Minibinder variants against a Proteus YafO family toxin

The binder covers a patch of helix and neighboring loops on a Proteus YafO family toxin, part of a type II toxin-antitoxin system.

Target sequence: MTQISIHPDIEYKTIANEYAHLLKLWKEDNILSNYLGSNGRWENNAKLCQSLISKIHIRMPLEPGWNKKIPQIQRKSNHYLVCCQHWLYPNRYQIIAIMSPNAHEIAKTSFLAVLEKRAEEFQNNF

Starting minibinder, 70 residues: GLSLDEYFELFFYVLKKRFPHALSSDPDVARAQGRYLFDQMYRRQGEPFLEYVVVDAAAVAADDNNDQNQ

Predicted starting complex, target first:
């Protein structure tokens, strides 16, 4: 059974529960919401990739969801839902950040070190 | 124009329709959650955020009417 937790210092705390619900539907039941888009593993950042951190492109509340005809891999946005899969318990995930607006610009900043710390906290919690 | 409280009501209407699982089942808690998010987004985005709220609330309301008339 897929378990989704939310980092206690999450950005946009109010909407994190919605994305947790949507992520659970996708991971457990293969039901993809129109608010979830392309999923990337940060292949160009070895530390994030090795920490099992991924970014999911998302729509925010004041945006309509993607047209369902658009394949997930093509759904790009400048808002990221950042999640981490537990190294020992692969059915456990944590949403560790919501990067919005201008996620691409935020991804060029020291905020990536925040992602590494949040992921480490999650990975060390059994 | 609209007051900030009126903009909030439009925002909260959209939030309830699009992200119902973000909100508590307790109406008072849900409203506080919505207010917190509204203030956070307005602080980050400024006046353009308020313009989006109006446009988006109208779009969501139009979709509601179509669903009722199916």
């Amino acid at each position: 059974m897929t378990q989704i937790s939310i980092h206690p210092d999450i950005e946009y705390k109010t909407i994190a529960n919605e994305y947790a619900h949507l992520l659970k539907l996708w991971k457990e039941d293969n039901i993809l919401s129109n608010y979830l888009g392309s999923n990337g593993r940060w292949e160009n950042n070895a530390k994030l990739c090795q920490s099992l951190i991924s970014k999911i492109h998302i729509r925010m509340p004041l945006e309509p969801g993607w047209n369902k005809k658009i394949p997930q891999i093509q759904r790009k946005s400048n808002h990221y839902l950042v999640c981490c899969q537990h190294w020992l318990y692969p059915n456990r995930y944590q949403i560790i950040a919501i990067m919005s607006p201008n996620a691409h610009e935020i991804a060029k900043t020291s905020f990536l070190a925040v992602l590494e710390k949040r992921a480490e906290e999650f990975q060390n919690n059994f | 124009g609209l007051s900030l409280d009126e903009y909030f009501e439009l925002f909260f209407y959209v939030l309830k329709k699009r992200f119902p699982h973000a909100l508590s089942s307790d109406p008072d808690v849900a409203r506080a959650q919505g207010r917190y998010l509204f203030d956070q987004m307005y602080r980050r985005q400024g006046e353009p955020f308020l313009e989006y709220v109006v446009v988006d609330a109208a779009a969501v309301a139009a979709d509601d009417n179509n669903d009722q008339n199916q």

All structures and outcomes here are computed, and none is measured in the lab. Each design makes one swap in the parent, meaning the best binder so far.

F19Q replaces a loop phenylalanine that nestles among target I15, E18, Y19, Y35 and P61. Placed in the parent, it shifts predicted binding unfavorably. The variant has no reliable modelled position on the target. Glutamine probably cannot replace an aromatic ring in this largely hydrophobic pocket.

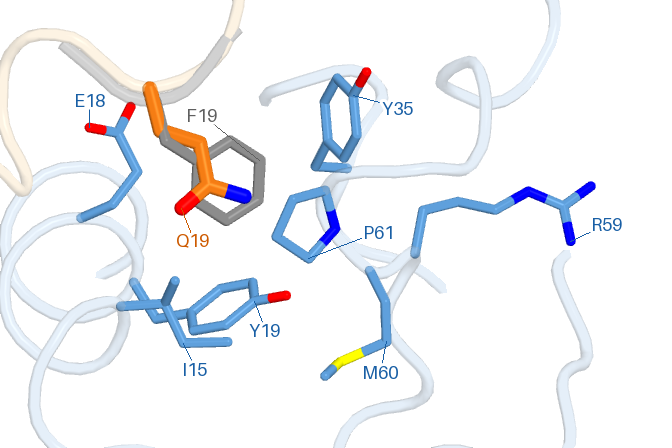
F19Q overlaid on the parent's pose, with the old side chain gray, the new one orange and target residues, including I15, Y19 and P61, blue. Each close-up shows one of several predicted models, with close polar atoms joined by dashes; the text follows the consensus of the predictions, so the two can differ.

Q40E changes a helix 2 glutamine lying against target Y12. The prediction is tighter binding than the parent's. E40 keeps that contact and adds a hydrogen bond to the backbone of target Y12, while binder R44 gains contact with target E11. The carboxylate may be the better acceptor here. Q40E is carried forward.

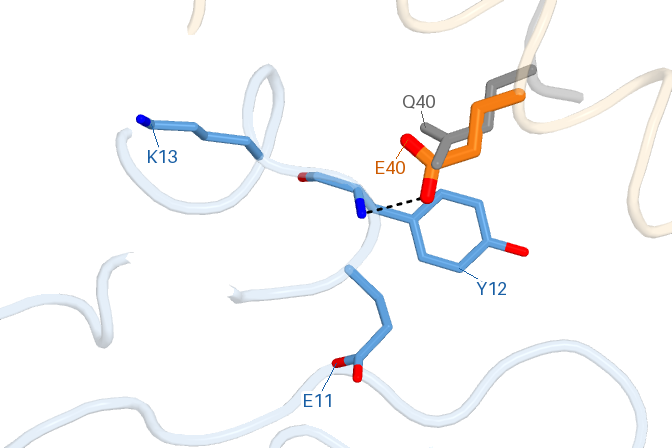
Q40E beside target E11, Y12 and K13.

F19V puts a small, branched side chain where the ring meets target I15, Y19 and their neighbors. It renders the binder far weaker in prediction. No dependable complex emerges, suggesting that hydrophobicity without the right shape is insufficient.

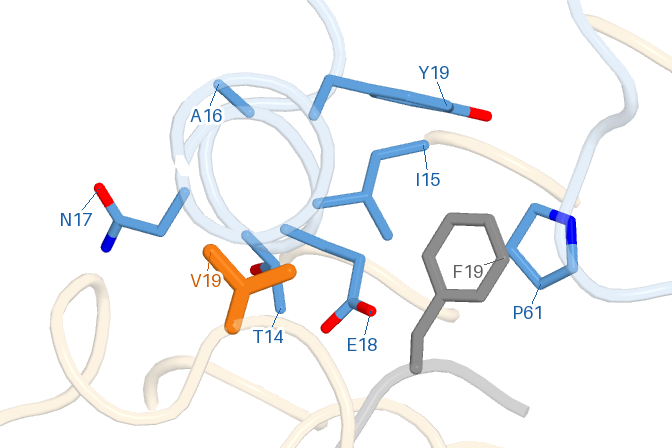
F19V overlaid on the parent's pose, near target I15, E18, Y19 and P61.

A22S adds a hydroxyl to a loop alanine that touches target T14 and I15 and hydrogen-bonds through its backbone to target E18. Modelled binding shifts for the worse. S22 keeps the backbone bond and adds one to the backbone of target T14, but the alanine's packing disappears. A small nonpolar contact may be worth more here than an extra hydrogen bond.

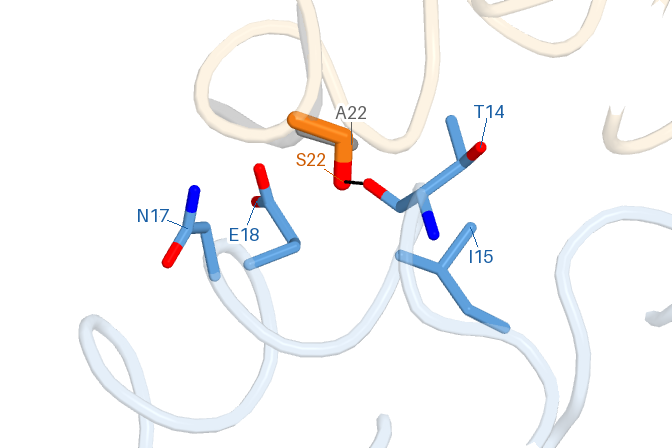
A22S beside target T14, I15, N17 and E18.

P20D replaces a loop proline that only grazes target E18. This design is expected to bind much more loosely than the parent. Aspartate makes similarly little contact, so the contacts do not explain the loss. Proline may hold the loop in a useful shape.

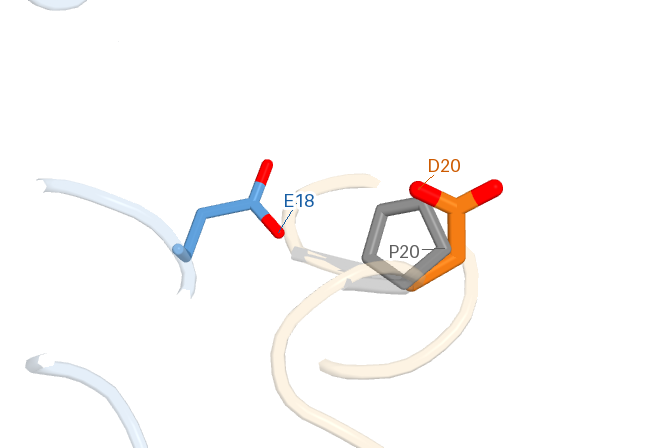
P20D beside target E18.

E40K reverses the charge of the residue that rests on target Y12 and bonds to its backbone. The swap lowers predicted affinity. Lysine touches target E11 and Y12 but lacks the hydrogen bond, and binder R44 loses its contact with target E11. This fits a preference for an acceptor at position 40, and glutamate stays.

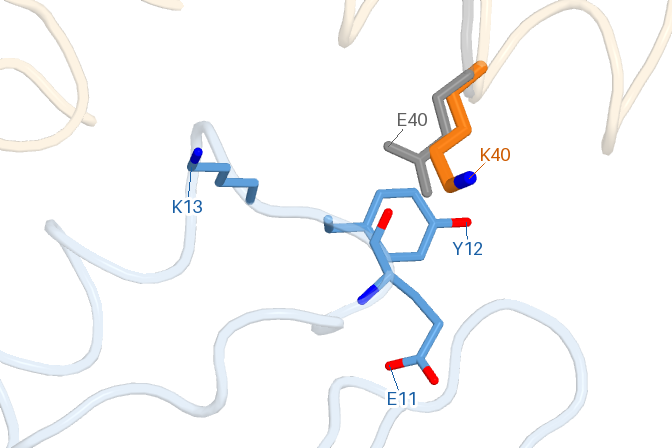
E40K beside target E11, Y12 and K13.

F19N substitutes a short amide for the ring seated among target I15, Y19, Y35 and P61. Computed binding shifts sharply downward. The binder's placement becomes uncertain, plausibly because asparagine neither fills the pocket nor matches its nonpolar lining.

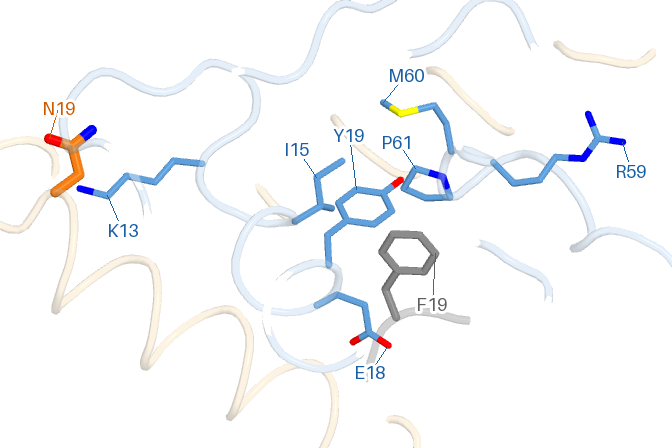
F19N overlaid on the parent's pose, near target I15, E18, Y19 and P61.

L15F enlarges a helix 1 leucine that leans on target P61. The forecast is far looser binding than the parent's. There is no trustworthy pose from which to read new contacts, but a rigid ring may be too bulky for the space leucine occupies.

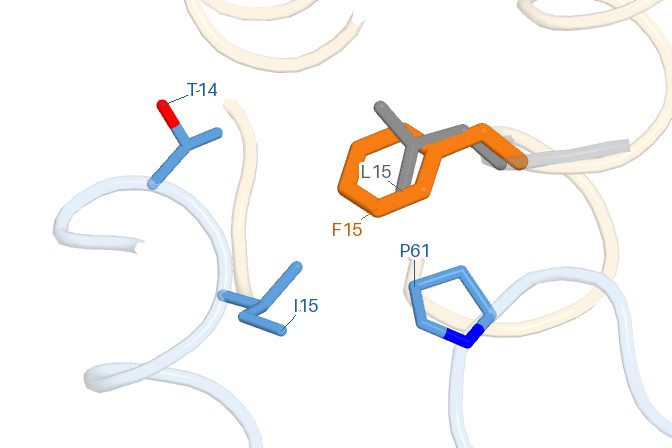
L15F beside target T14, I15 and P61.

H21Q changes the binder's loop histidine, which touches target E18 and H21 and makes a backbone hydrogen bond to that glutamate. It leaves the binder weaker in prediction. Glutamine preserves these contacts and binder F19 gains one with target M60, so the contacts offer no clear explanation.

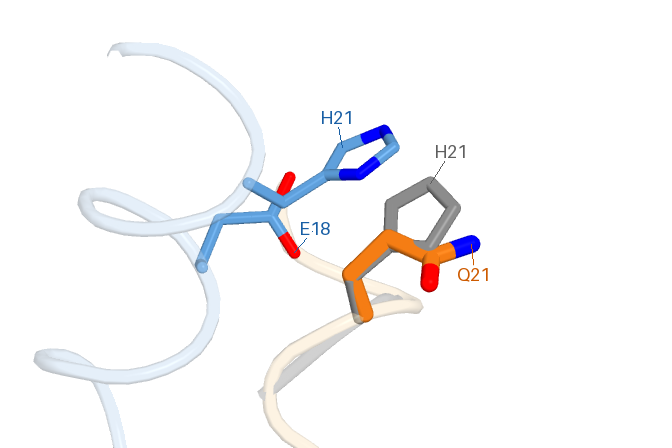
Binder swap H21Q beside target E18 and H21.

P20Y puts a large aromatic residue in place of the proline that brushes target E18. Predicted binding moves strongly in the unfavorable direction, and the complex is poorly defined. Since aspartate and tyrosine both fare badly, losing proline's backbone constraint is a plausible shared cause.

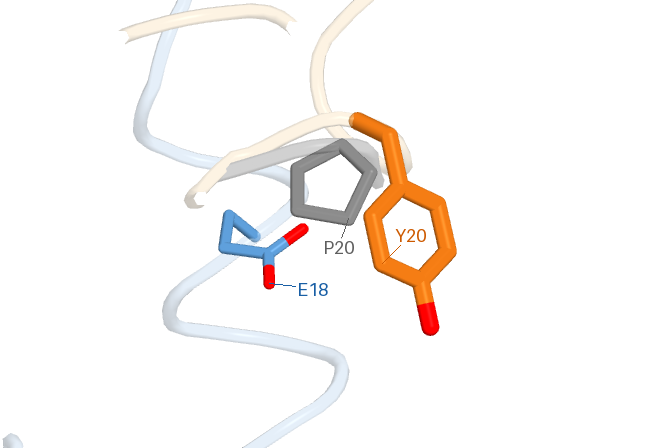
P20Y beside target E18.

A22E brings length and negative charge to the alanine tucked against target T14 and I15. Binding is expected to be much looser than the parent's. No reliable arrangement is found. Crowding is a likely cause, perhaps compounded by repulsion from target E18.

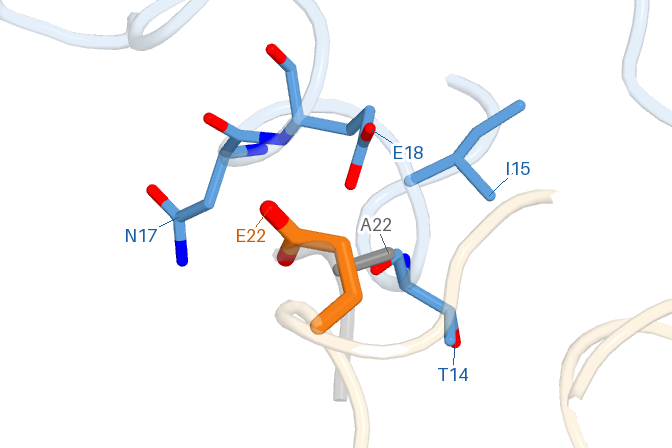
A22E beside target T14, I15, N17 and E18.

F19W expands the ring that contacts target I15, E18, Y19, Y35 and P61. It makes the binder's modelled affinity far lower and leaves its position unresolved. With smaller and polar replacements also losing, the pocket appears closely matched to phenylalanine.

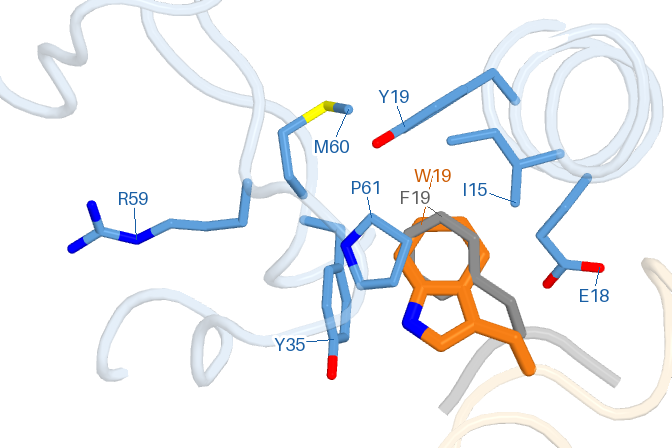
F19W among target I15, E18, Y19, Y35 and P61.

Q33V alters a helix 2 glutamine whose backbone hydrogen-bonds to target T14. In the parent, it shifts computed binding steeply for the worse. The new contacts cannot be assigned with confidence. A backbone bond needs no particular side chain, but beta-branched valine may disturb the helix that positions it.

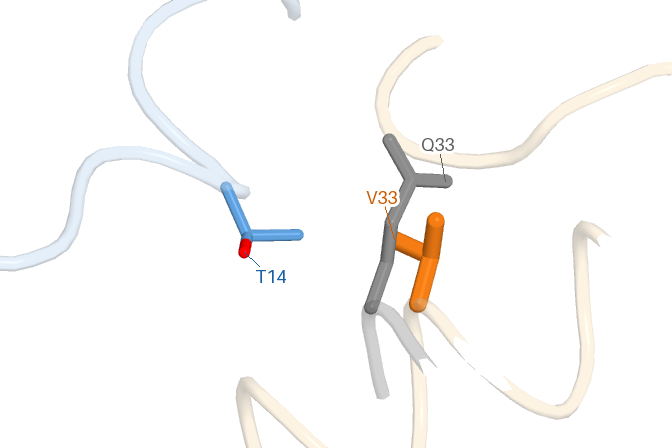
Q33V beside target T14.

V14E introduces a charge where helix 1 touches target L62. The prediction points to a much looser complex than the parent's, with no settled binding geometry. Pressing a carboxylate against leucine probably strips away water without supplying a polar partner.

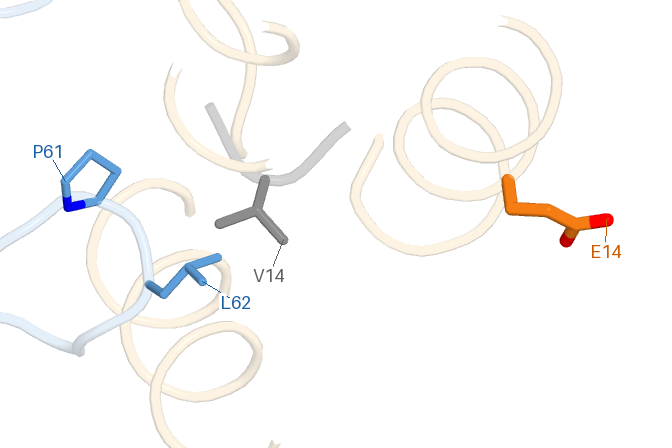
V14E overlaid on the parent's pose, near target P61 and L62.

A22R places a long, positive side chain at the alanine next to target T14, I15 and E18. It greatly reduces the binder's expected affinity, and no convincing pose results. Both charges fare badly here, which suggests limited room.

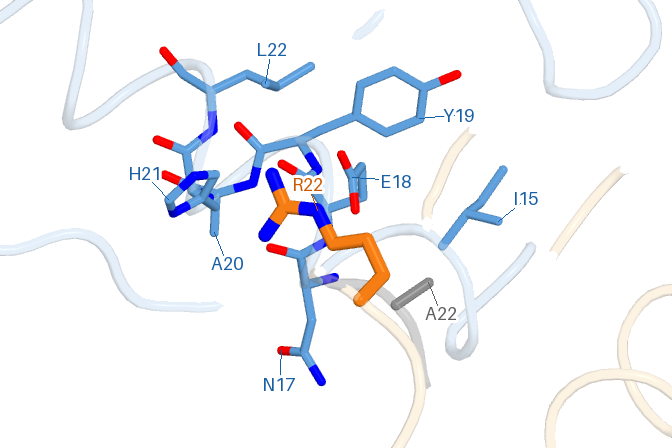
A22R overlaid on the parent's pose, near target I15, N17, E18 and H21.

D56A trims a helix 3 aspartate that lies against target L62. Predicted binding shifts strongly in its favor. Alanine retains the contact, while binder R18 gains a hydrogen bond to the backbone of target L62 and loses its interactions with target Y35 and its packing against target E63. Removing a charge beside leucine probably makes that surface easier to bury. D56A joins Q40E in the parent.

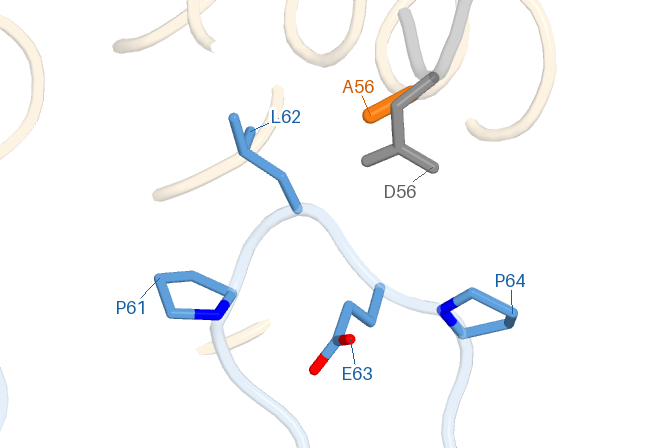
D56A beside target P61, L62, E63 and P64.

Y36E replaces a helix 2 tyrosine resting against target K13. This design is modelled as binding more tightly than the parent. E36 has no consistent target contact, but binder H21 gains a hydrogen bond to target H21, and binder A22 gains a backbone bond to target N17 and contact with target E18. Binder R18 loses its bond to the backbone of target E63. The benefit may come from better seating of the loop or longer-range attraction to target K13. Y36E is kept.

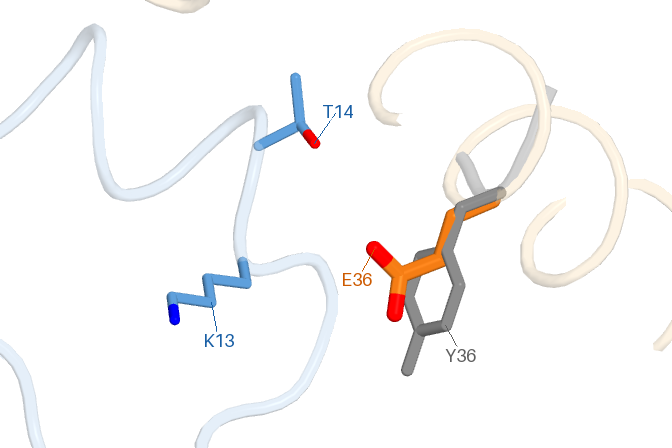
Y36E beside target K13 and T14.

The best design overall is Y36E+Q40E+D56A, with a confidently modelled interface and far stronger predicted binding than the start.

Final sequence: GLSLDEYFELFFYVLKKRFPHALSSDPDVARAQGRELFDEMYRRQGEPFLEYVVVAAAAVAADDNNDQNQ

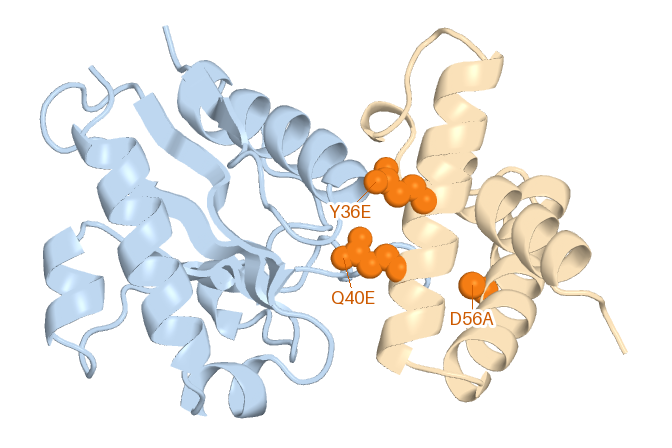
The final complex, with the target pale blue, the binder pale orange and the side chains of Y36E+Q40E+D56A as orange spheres.

The predictions favor a binder that seats F19 among target I15, E18, Y19, Y35, M60 and P61. The adjoining binder loop does best with P20, H21 and a small A22, with backbone bonds to target N17 and E18. Target L62 appears to prefer a nonpolar surround, supplied by binder F11, V14, F49, V53 and A56. Nearby, binder L15 covers target P61 and binder R18 bonds to that loop's backbone. On helix 2, L37, M41 and R44 meet target Y12, and the favored residues include glutamine at 33, glutamate at 36 and an acceptor such as glutamate at 40.

The predictions argue against negative charge beside target L62, resizing binder F19 or making it polar, and replacing binder P20 or H21. They also disfavor added bulk at binder positions 15 and 22, valine at 33 and lysine at 40.